User: The target is a RelE/ParE family toxin from Turicimonas.

Target sequence: MCYKVTISKKARDDLVKLTTYLAVDCAVPITAERQRNRILEGIESLKQFPYRCKCFLTKEKFQGIEFRTLILDPWQVIFVIDEKSKTVDIVRILSSRMDLPSHLQKQFSLRP

Starting minibinder: MKELIKEQIEILEKNPDKVKAISKIFREVLKDFPKARKLFNDQPKERYDEDREDLIRAFKELLEFAENQ

The predicted pose of the binder on its target:
């Protein structure tokens, strides 16, 4: 059995920002495309065995919503599983060293 | 192999203290399912030693995968 995978607006924006920064600001368009494809392949893999990914936060903090993390260093993909609809919803695509929005902004800024 | 998987699920549902032992069995069972093993190997494995519910879900999904082959 396979889960249906959906990508939220915010996660699509995360991916566009990541790839645009690498391709344009860092002038490494081949690297940007490889990272985009690698992330999308990882997301596709969540159609099977998504519970292999650990919960990001405790279940009860979000009224029974379990946020899980697919680790794709240097990135992590944050998602939720809706078991009733057999759907994996991709919420965010962030740096693996995430500990706040400001650190994520600095990391994506990767100044020369 | 399917009967072994069903047995492990029943044991886990009844015995929260056996998660660590049964996670070792899960790793052995995965050897017979190379596609599933590849996916499980892409994430850190040690989390299954501590999370009974995730191990149960993993076995159930593997059982369904095996039944649809």
């Amino acid at each position: 059995m396979c889960y249906k995978v959906t990508i939220s607006k915010k996660a699509r924006d995360d991916l566009v920002k990541l790839t645009t920064y690498l391709a344009v600001d860092c002038a490494v368009p081949i690297t940007a495309e490889r990272q985009r494809n690698r992330i999308l392949e990882g997301i596709e893999s969540l159609k099977q065995f998504p519970y292999r990914c650990k919960c990001f936060l405790t279940k009860e903090k979000f009224q029974g919503i379990e946020f899980r993390t697919l680790i794709l260093d240097p990135w992590q993909v944050i998602f939720v599983i809706d078991e009733k609809s057999k759907t994996v919803d991709i919420v965010r695509i962030l740096s693996s060293r995430m500990d706040l929005p400001s650190h994520l902004q600095k990391q994506f800024s990767l100044r020369p | 192999m399917k009967e072994l998987i069903k047995e492990q699920i029943e044991i886990l549902e009844k015995n929260p203290d056996k998660v660590k032992a049964i996670s070792k069995i899960f790793r052995e069972v995965l050897k017979d399912f190379p596609k599933a093993r590849k996916l499980f190997n892409d994430q850190p494995k040690e989390r299954y030693d501590e999370d009974r519910e995730d191990l149960i879900r993993a076995f159930k999904e593997l059982l369904e995968f095996a039944e649809n082959q």

Advisor: Every structure and effect described here is computed rather than measured, with outcomes resting on how a prediction model rates the interface.

User: What happens with histidine in place of the binder's Arg57, in helix 4?

Advisor: It scores above the start and becomes the working design. Arginine lies against target Tyr51 but brings its positive charge close to target Arg68. Histidine, shorter and mostly neutral, keeps the Tyr51 contact and adds one with target Glu83. Relief of charge repulsion probably helps.

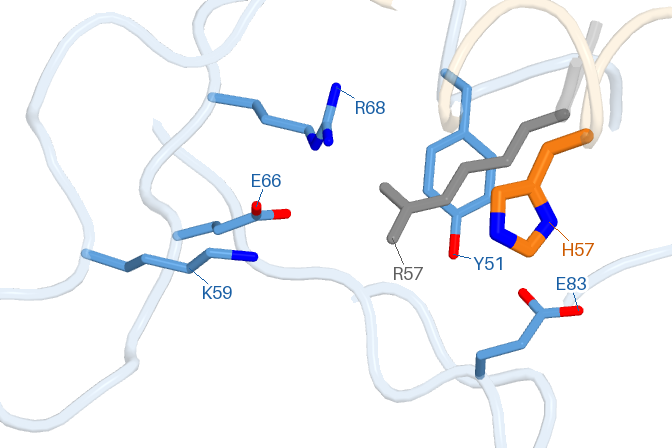
Histidine in place of Arg57 near target Tyr51, Arg68 and Glu83, with the old side chain gray, the new one orange and target residues blue. Dashes in these pictures mark polar contacts in a single prediction; the description keeps to bonds found in a majority of the models.

User: And tryptophan in place of Glu61, in the same helix?

Advisor: That is computed to be unfavorable, so Glu61 stays. Glutamate touches target Met1 and Phe49 and hydrogen-bonds to the Phe49 backbone. Tryptophan keeps only the Phe49 packing, and the binder shifts, taking its Ala36 and Leu62 off that ring. The large side chain may fit poorly here.

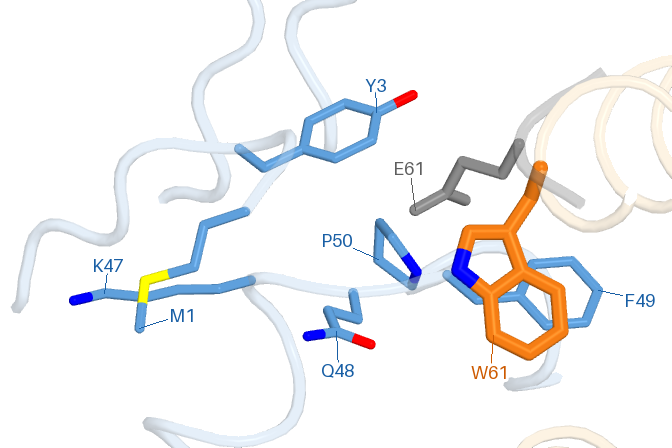
Tryptophan in place of Glu61, near target Met1, Tyr3 and Phe49.

User: What about valine in place of Ala36, in helix 3, with aspartate in place of Glu61?

Advisor: The pair scores far above the working design, and both mutations carry forward. Valine, like alanine, rests on target Phe49. Aspartate stays against that ring but trades the backbone bond and Met1 contact for a hydrogen bond to target Tyr3. The binder shifts: its Arg47 bonds to the backbone of target Tyr51 and Arg52, while its Gln43 leaves target Ile71. This trial alone cannot divide the credit.

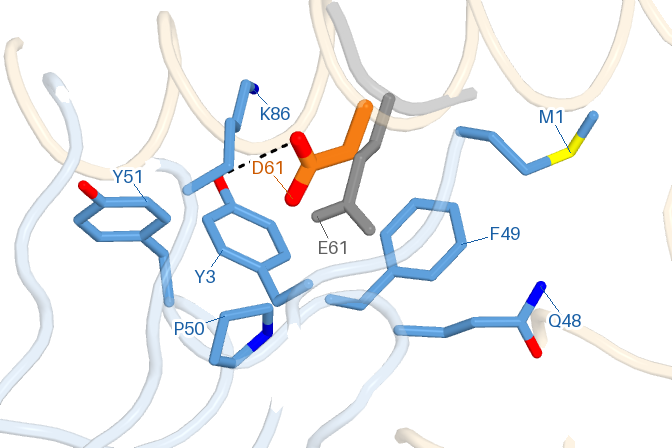
Aspartate in place of Glu61, near target Tyr3 and Phe49.

User: How does methionine in place of Asp54, in helix 4, fare?

Advisor: By the model, it is much less likely to bind, and Asp54 remains. Aspartate forms a salt bridge with target Arg68. Methionine instead lies against target Tyr51 and Arg52, and the binder's Arg47 loses its backbone bonds. Nonpolar contact apparently cannot replace the charge pair.

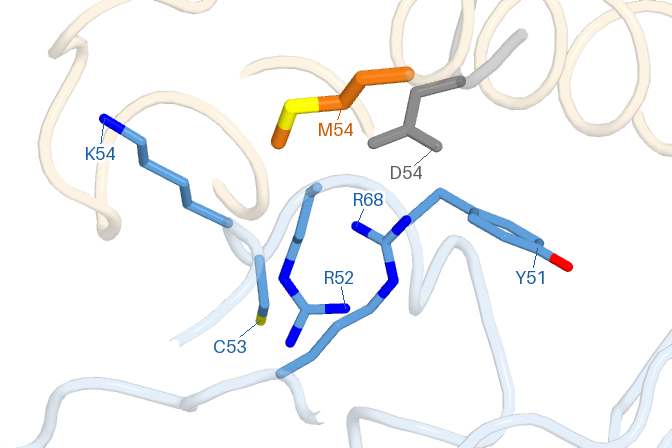
Methionine in place of Asp54, near target Tyr51, Arg52 and Arg68.

User: And aspartate in place of Glu46, in the loop between helices 3 and 4?

Advisor: It scores about level with the working design and is not kept. Neither acid makes lasting contact with the target, and the charge is unchanged.

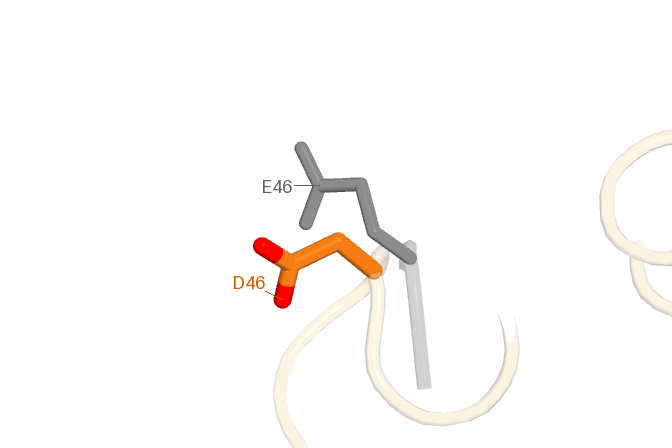
Aspartate in place of Glu46, with no target residue near enough to draw.

User: What does serine in place of Gln43, in that loop, do?

Advisor: The computed effect is roughly neutral, so glutamine stays. It leans on target Arg52, which the shorter serine only grazes. That contact seems to matter little in this pose.

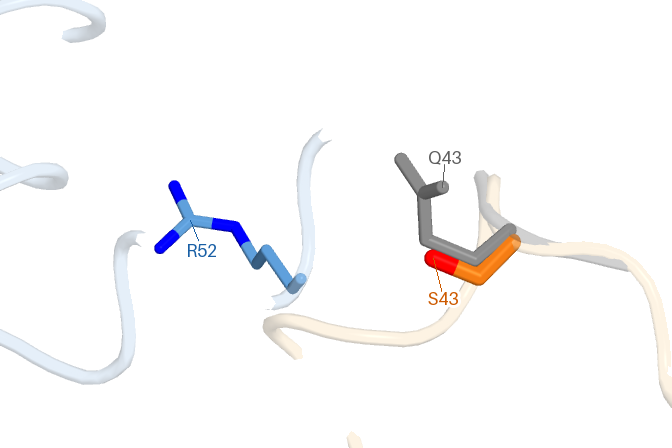
Serine in place of Gln43, beside target Arg52.

User: Suppose we put isoleucine in place of Leu39, in helix 3, and arginine in place of Glu64, in helix 4?

Advisor: Together they score far below the working design and are dropped. Isoleucine keeps leucine's packing and backbone bond with target Arg52, adding contacts with target Gln48 and Phe49. Glutamate bonds to the backbone of target Met1 and pairs with target Lys86. Arginine loses both, pairing with target Glu83 but sitting near the positive Lys86. The charge reversal is a plausible cause, though it is not tested alone.

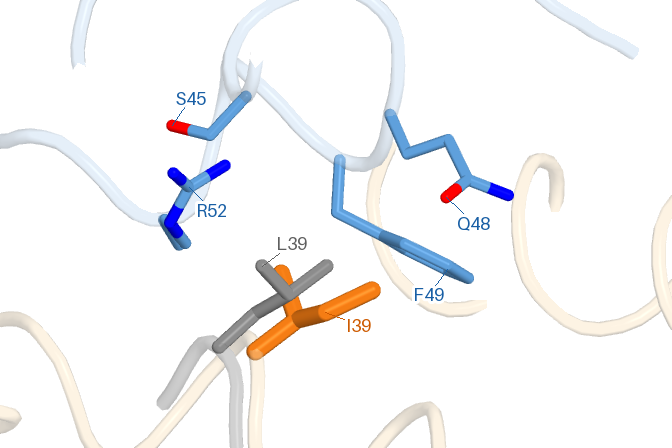
Isoleucine in place of Leu39, near target Gln48, Phe49 and Arg52.

User: What about leucine in place of Phe40, in helix 3, with isoleucine in place of Asp54?

Advisor: This is computed to be strongly unfavorable, and neither is kept. Leucine still meets target Phe49 and Arg52, as phenylalanine does. Isoleucine hardly reaches target Tyr51 and Arg68, and the salt bridge disappears. That echoes the methionine result, although losing the aromatic ring may also hurt.

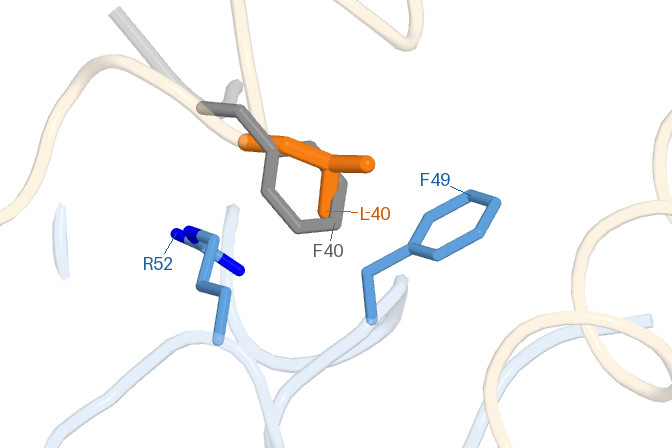
Leucine in place of Phe40, beside target Phe49 and Arg52.

User: And two loop mutations, tryptophan in place of Gln43 and tryptophan in place of Arg47?

Advisor: The model makes this variant far less likely to bind, so it is set aside. Gln43 touches target Arg52, while Arg47 lies against target Lys54 and bonds to the backbone of target Tyr51 and Arg52. With both tryptophans, the binder has no reliable predicted placement. Crowding is possible, but there are no trustworthy new contacts to show it.

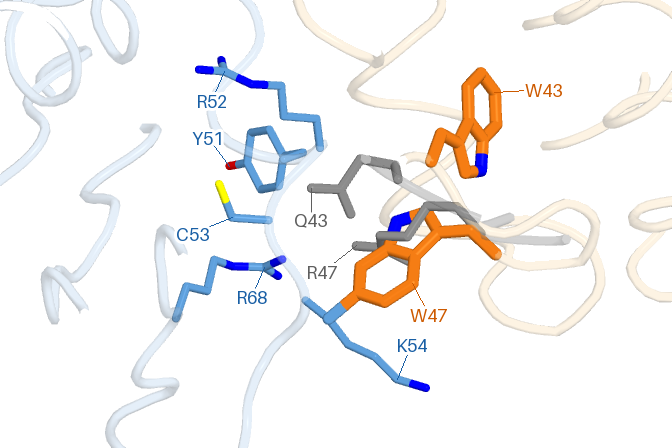
Tryptophans in place of Gln43 and Arg47, with target Tyr51, Arg52 and Lys54.

User: How about tyrosine in place of Asp54?

Advisor: It falls far below the working design, which keeps aspartate. Tyrosine packs against target Tyr51 and Arg52 and bonds to their backbone, while the binder's Arg47 loses its bonds there. All three replacements at this position give up the salt bridge to target Arg68, suggesting that the negative charge is what counts.

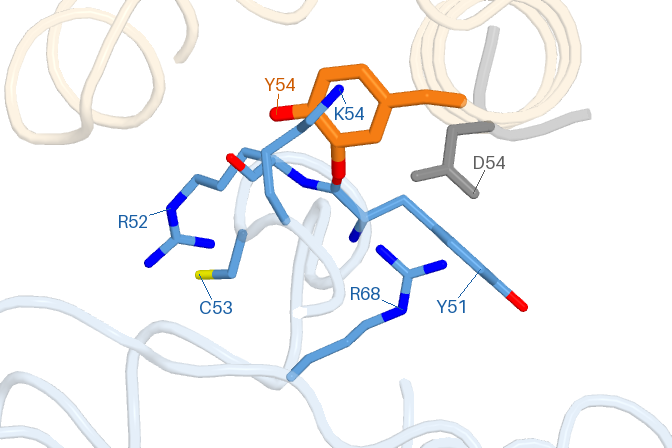
Tyrosine in place of Asp54, near target Tyr51, Arg52 and Arg68.

User: What happens with glutamate in place of Asp61?

Advisor: This reversal is computed to be highly unfavorable, so Asp61 stays. Glutamate regains its contact with target Met1 and its bond to the backbone of target Phe49, but loses target Tyr3. The binder's His57 also leaves target Glu83, and its Glu64 loses the Met1 bond. With Val36 and the charge unchanged, the shorter acid itself matters, perhaps by letting helix 4 sit better.

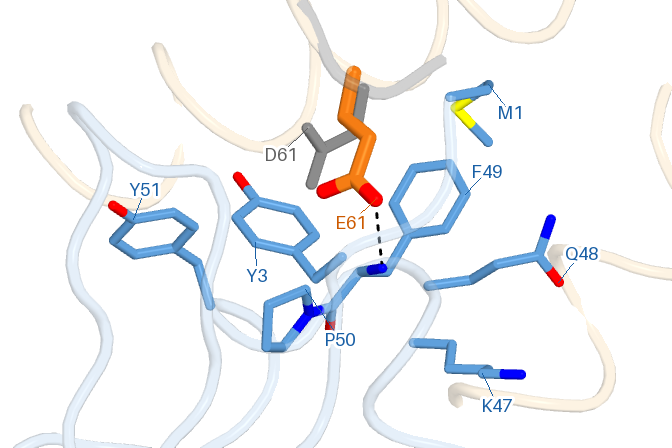
Glutamate in place of Asp61, near target Met1, Tyr3 and Phe49.

User: And phenylalanine in place of Leu39, with alanine in place of Leu62, in helix 4?

Advisor: The pair scores well below the working design, a large drop, and is discarded. Phenylalanine keeps the contacts with target Arg52 and adds target Gln48 and Phe49. Alanine scarcely reaches Phe49, which Leu62 covers, and the binder's Asp61 loses its bond to target Tyr3. A gap beside Phe49 or extra bulk at position 39 could be responsible.

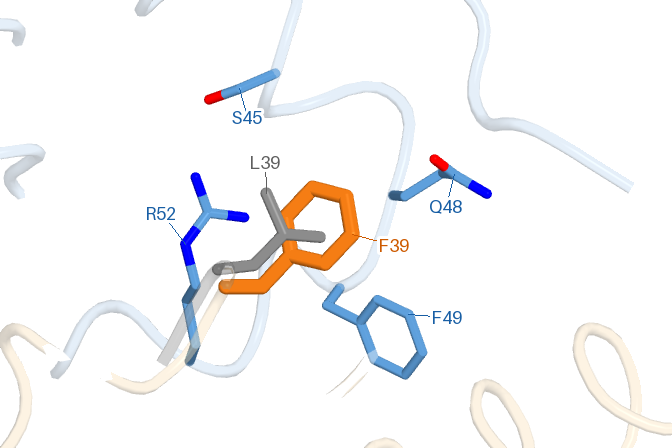
Phenylalanine in place of Leu39, near target Gln48, Phe49 and Arg52.

User: What about tryptophan in place of Asp61 and lysine in place of Leu62?

Advisor: Binding is predicted to be much less likely, and both are left out. The original residues press against target Phe49, with aspartate also bonding to target Tyr3. The model cannot place the variant with confidence. Bulk at one position and charge at a nonpolar contact could each be disruptive.

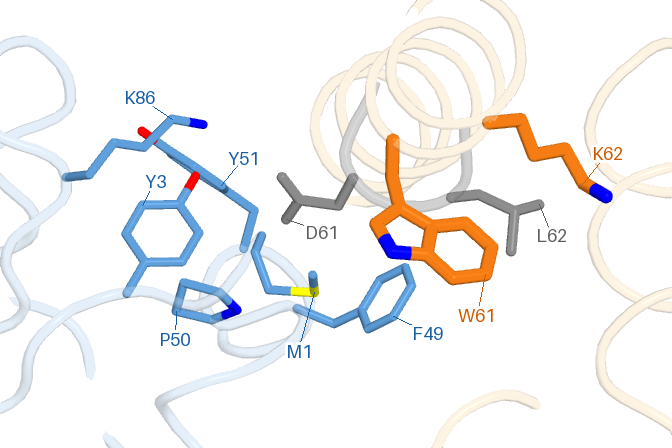
Tryptophan in place of Asp61 and lysine in place of Leu62, laid onto the earlier design's pose near target Tyr3 and Phe49.

User: How does asparagine in place of Ala58, in helix 4, fare?

Advisor: It is computed to be favorable and joins the working design. Alanine only brushes target Phe49, whereas asparagine lies against target Tyr51 and hydrogen-bonds to its backbone. The binder's Arg47 gives up its backbone bonds, and its Gln43 moves to target Cys53, Leu70 and Ile71. Similar loop changes accompany the losses at position 54, so asparagine's own contacts are the likelier explanation.

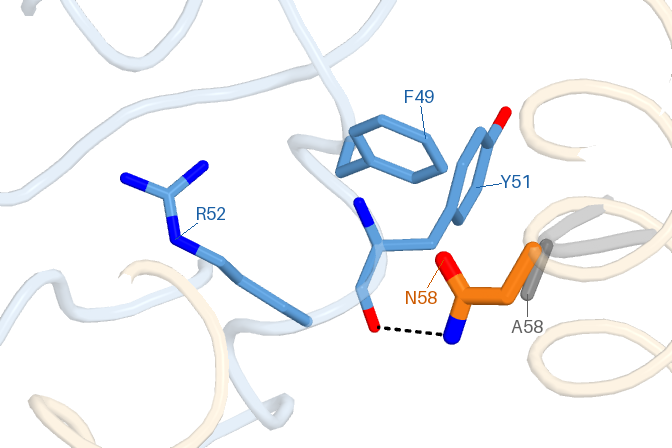
Asparagine in place of Ala58, near target Phe49, Tyr51 and Arg52.

User: And arginine in place of Asp61, with isoleucine in place of Leu62?

Advisor: That scores far below the updated working design, so neither stays. Both positions touch target Phe49 before and after, and arginine adds bonds to the backbone of target Met1 and Gln48. The contacts do not explain the loss, though other long residues at position 61 also fare poorly.

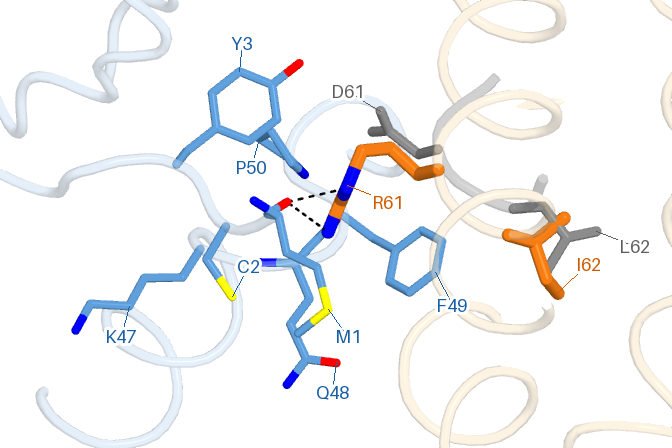
Arginine in place of Asp61 and isoleucine in place of Leu62, near target Met1, Gln48 and Phe49.

User: With Asn58 present, what does aspartate in place of Glu46 do?

Advisor: Again the prediction is essentially unchanged, and Glu46 remains. Glutamate now skims target Lys54 and aspartate makes no consistent contact, so that touch appears dispensable.

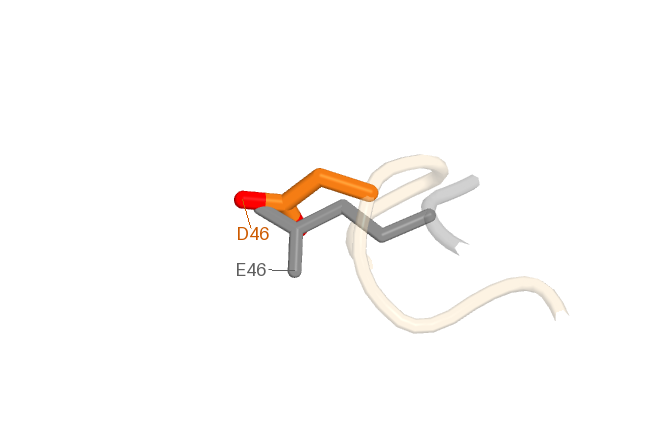
Aspartate in place of Glu46, with no target residue in drawing range.

User: What about glutamine in place of Phe40, with aspartate in place of Glu50, in the loop?

Advisor: By the model, the variant is far less likely to bind, and it is not adopted. Phenylalanine packs against target Phe49 and Arg52, both of which glutamine nearly loses. Either acid at position 50 only grazes target Lys54. Lost aromatic packing is the likelier cause, although the mutations are not separated.

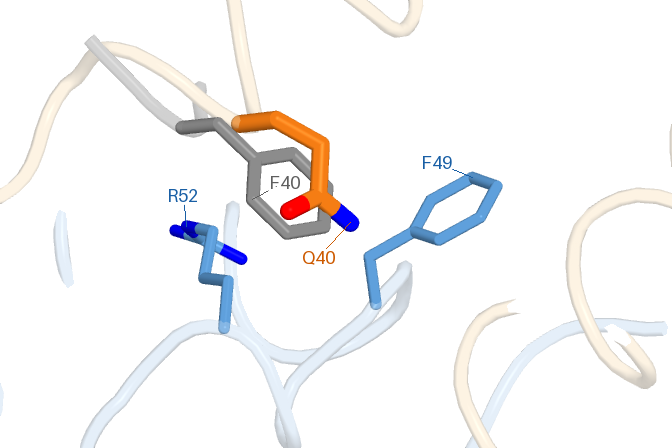
Glutamine in place of Phe40, beside target Phe49 and Arg52.

User: Which design comes out best overall?

Advisor: The one carrying Val36, His57, Asn58 and Asp61. It scores far above the start, with a confidently predicted interface.

Final sequence: MKELIKEQIEILEKNPDKVKAISKIFREVLKDFPKVRKLFNDQPKERYDEDREDLIHNFKDLLEFAENQ

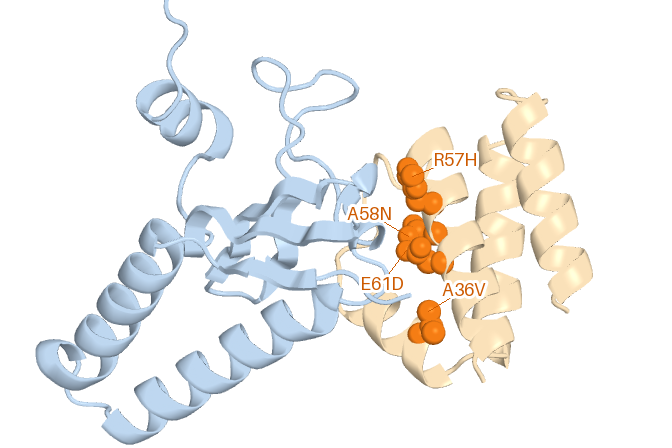
The final complex, with the target pale blue, the binder pale orange and side chains that differ from the start as orange spheres.

User: So what does this target want from a binder?

Advisor: The predictions favor nonpolar cover for target Phe49, supplied by binder Val36, Phe40, Leu62 and Phe65, with Leu39 and Phe40 against target Arg52. Along helix 4, they favor Asp54 pairing with target Arg68, histidine over arginine at 57, and Asn58 bonding to the backbone of target Tyr51. Position 61 does best with the short aspartate, even though its bond to target Tyr3 is absent from the final model. Binder Glu64 holds target Met1, and Gln43 and Pro44 meet target Ile71, while position 46 accepts either acid.

The predictions argue against removing the charge at 54 or lengthening the side chain at 61. Less certainly, since the evidence comes from paired mutations, they disfavor smaller or polar residues at 40 and 62, positive charge at 64, and tryptophans at 43 and 47. Added contacts alone are a poor guide, as several variants gain them and still score far lower.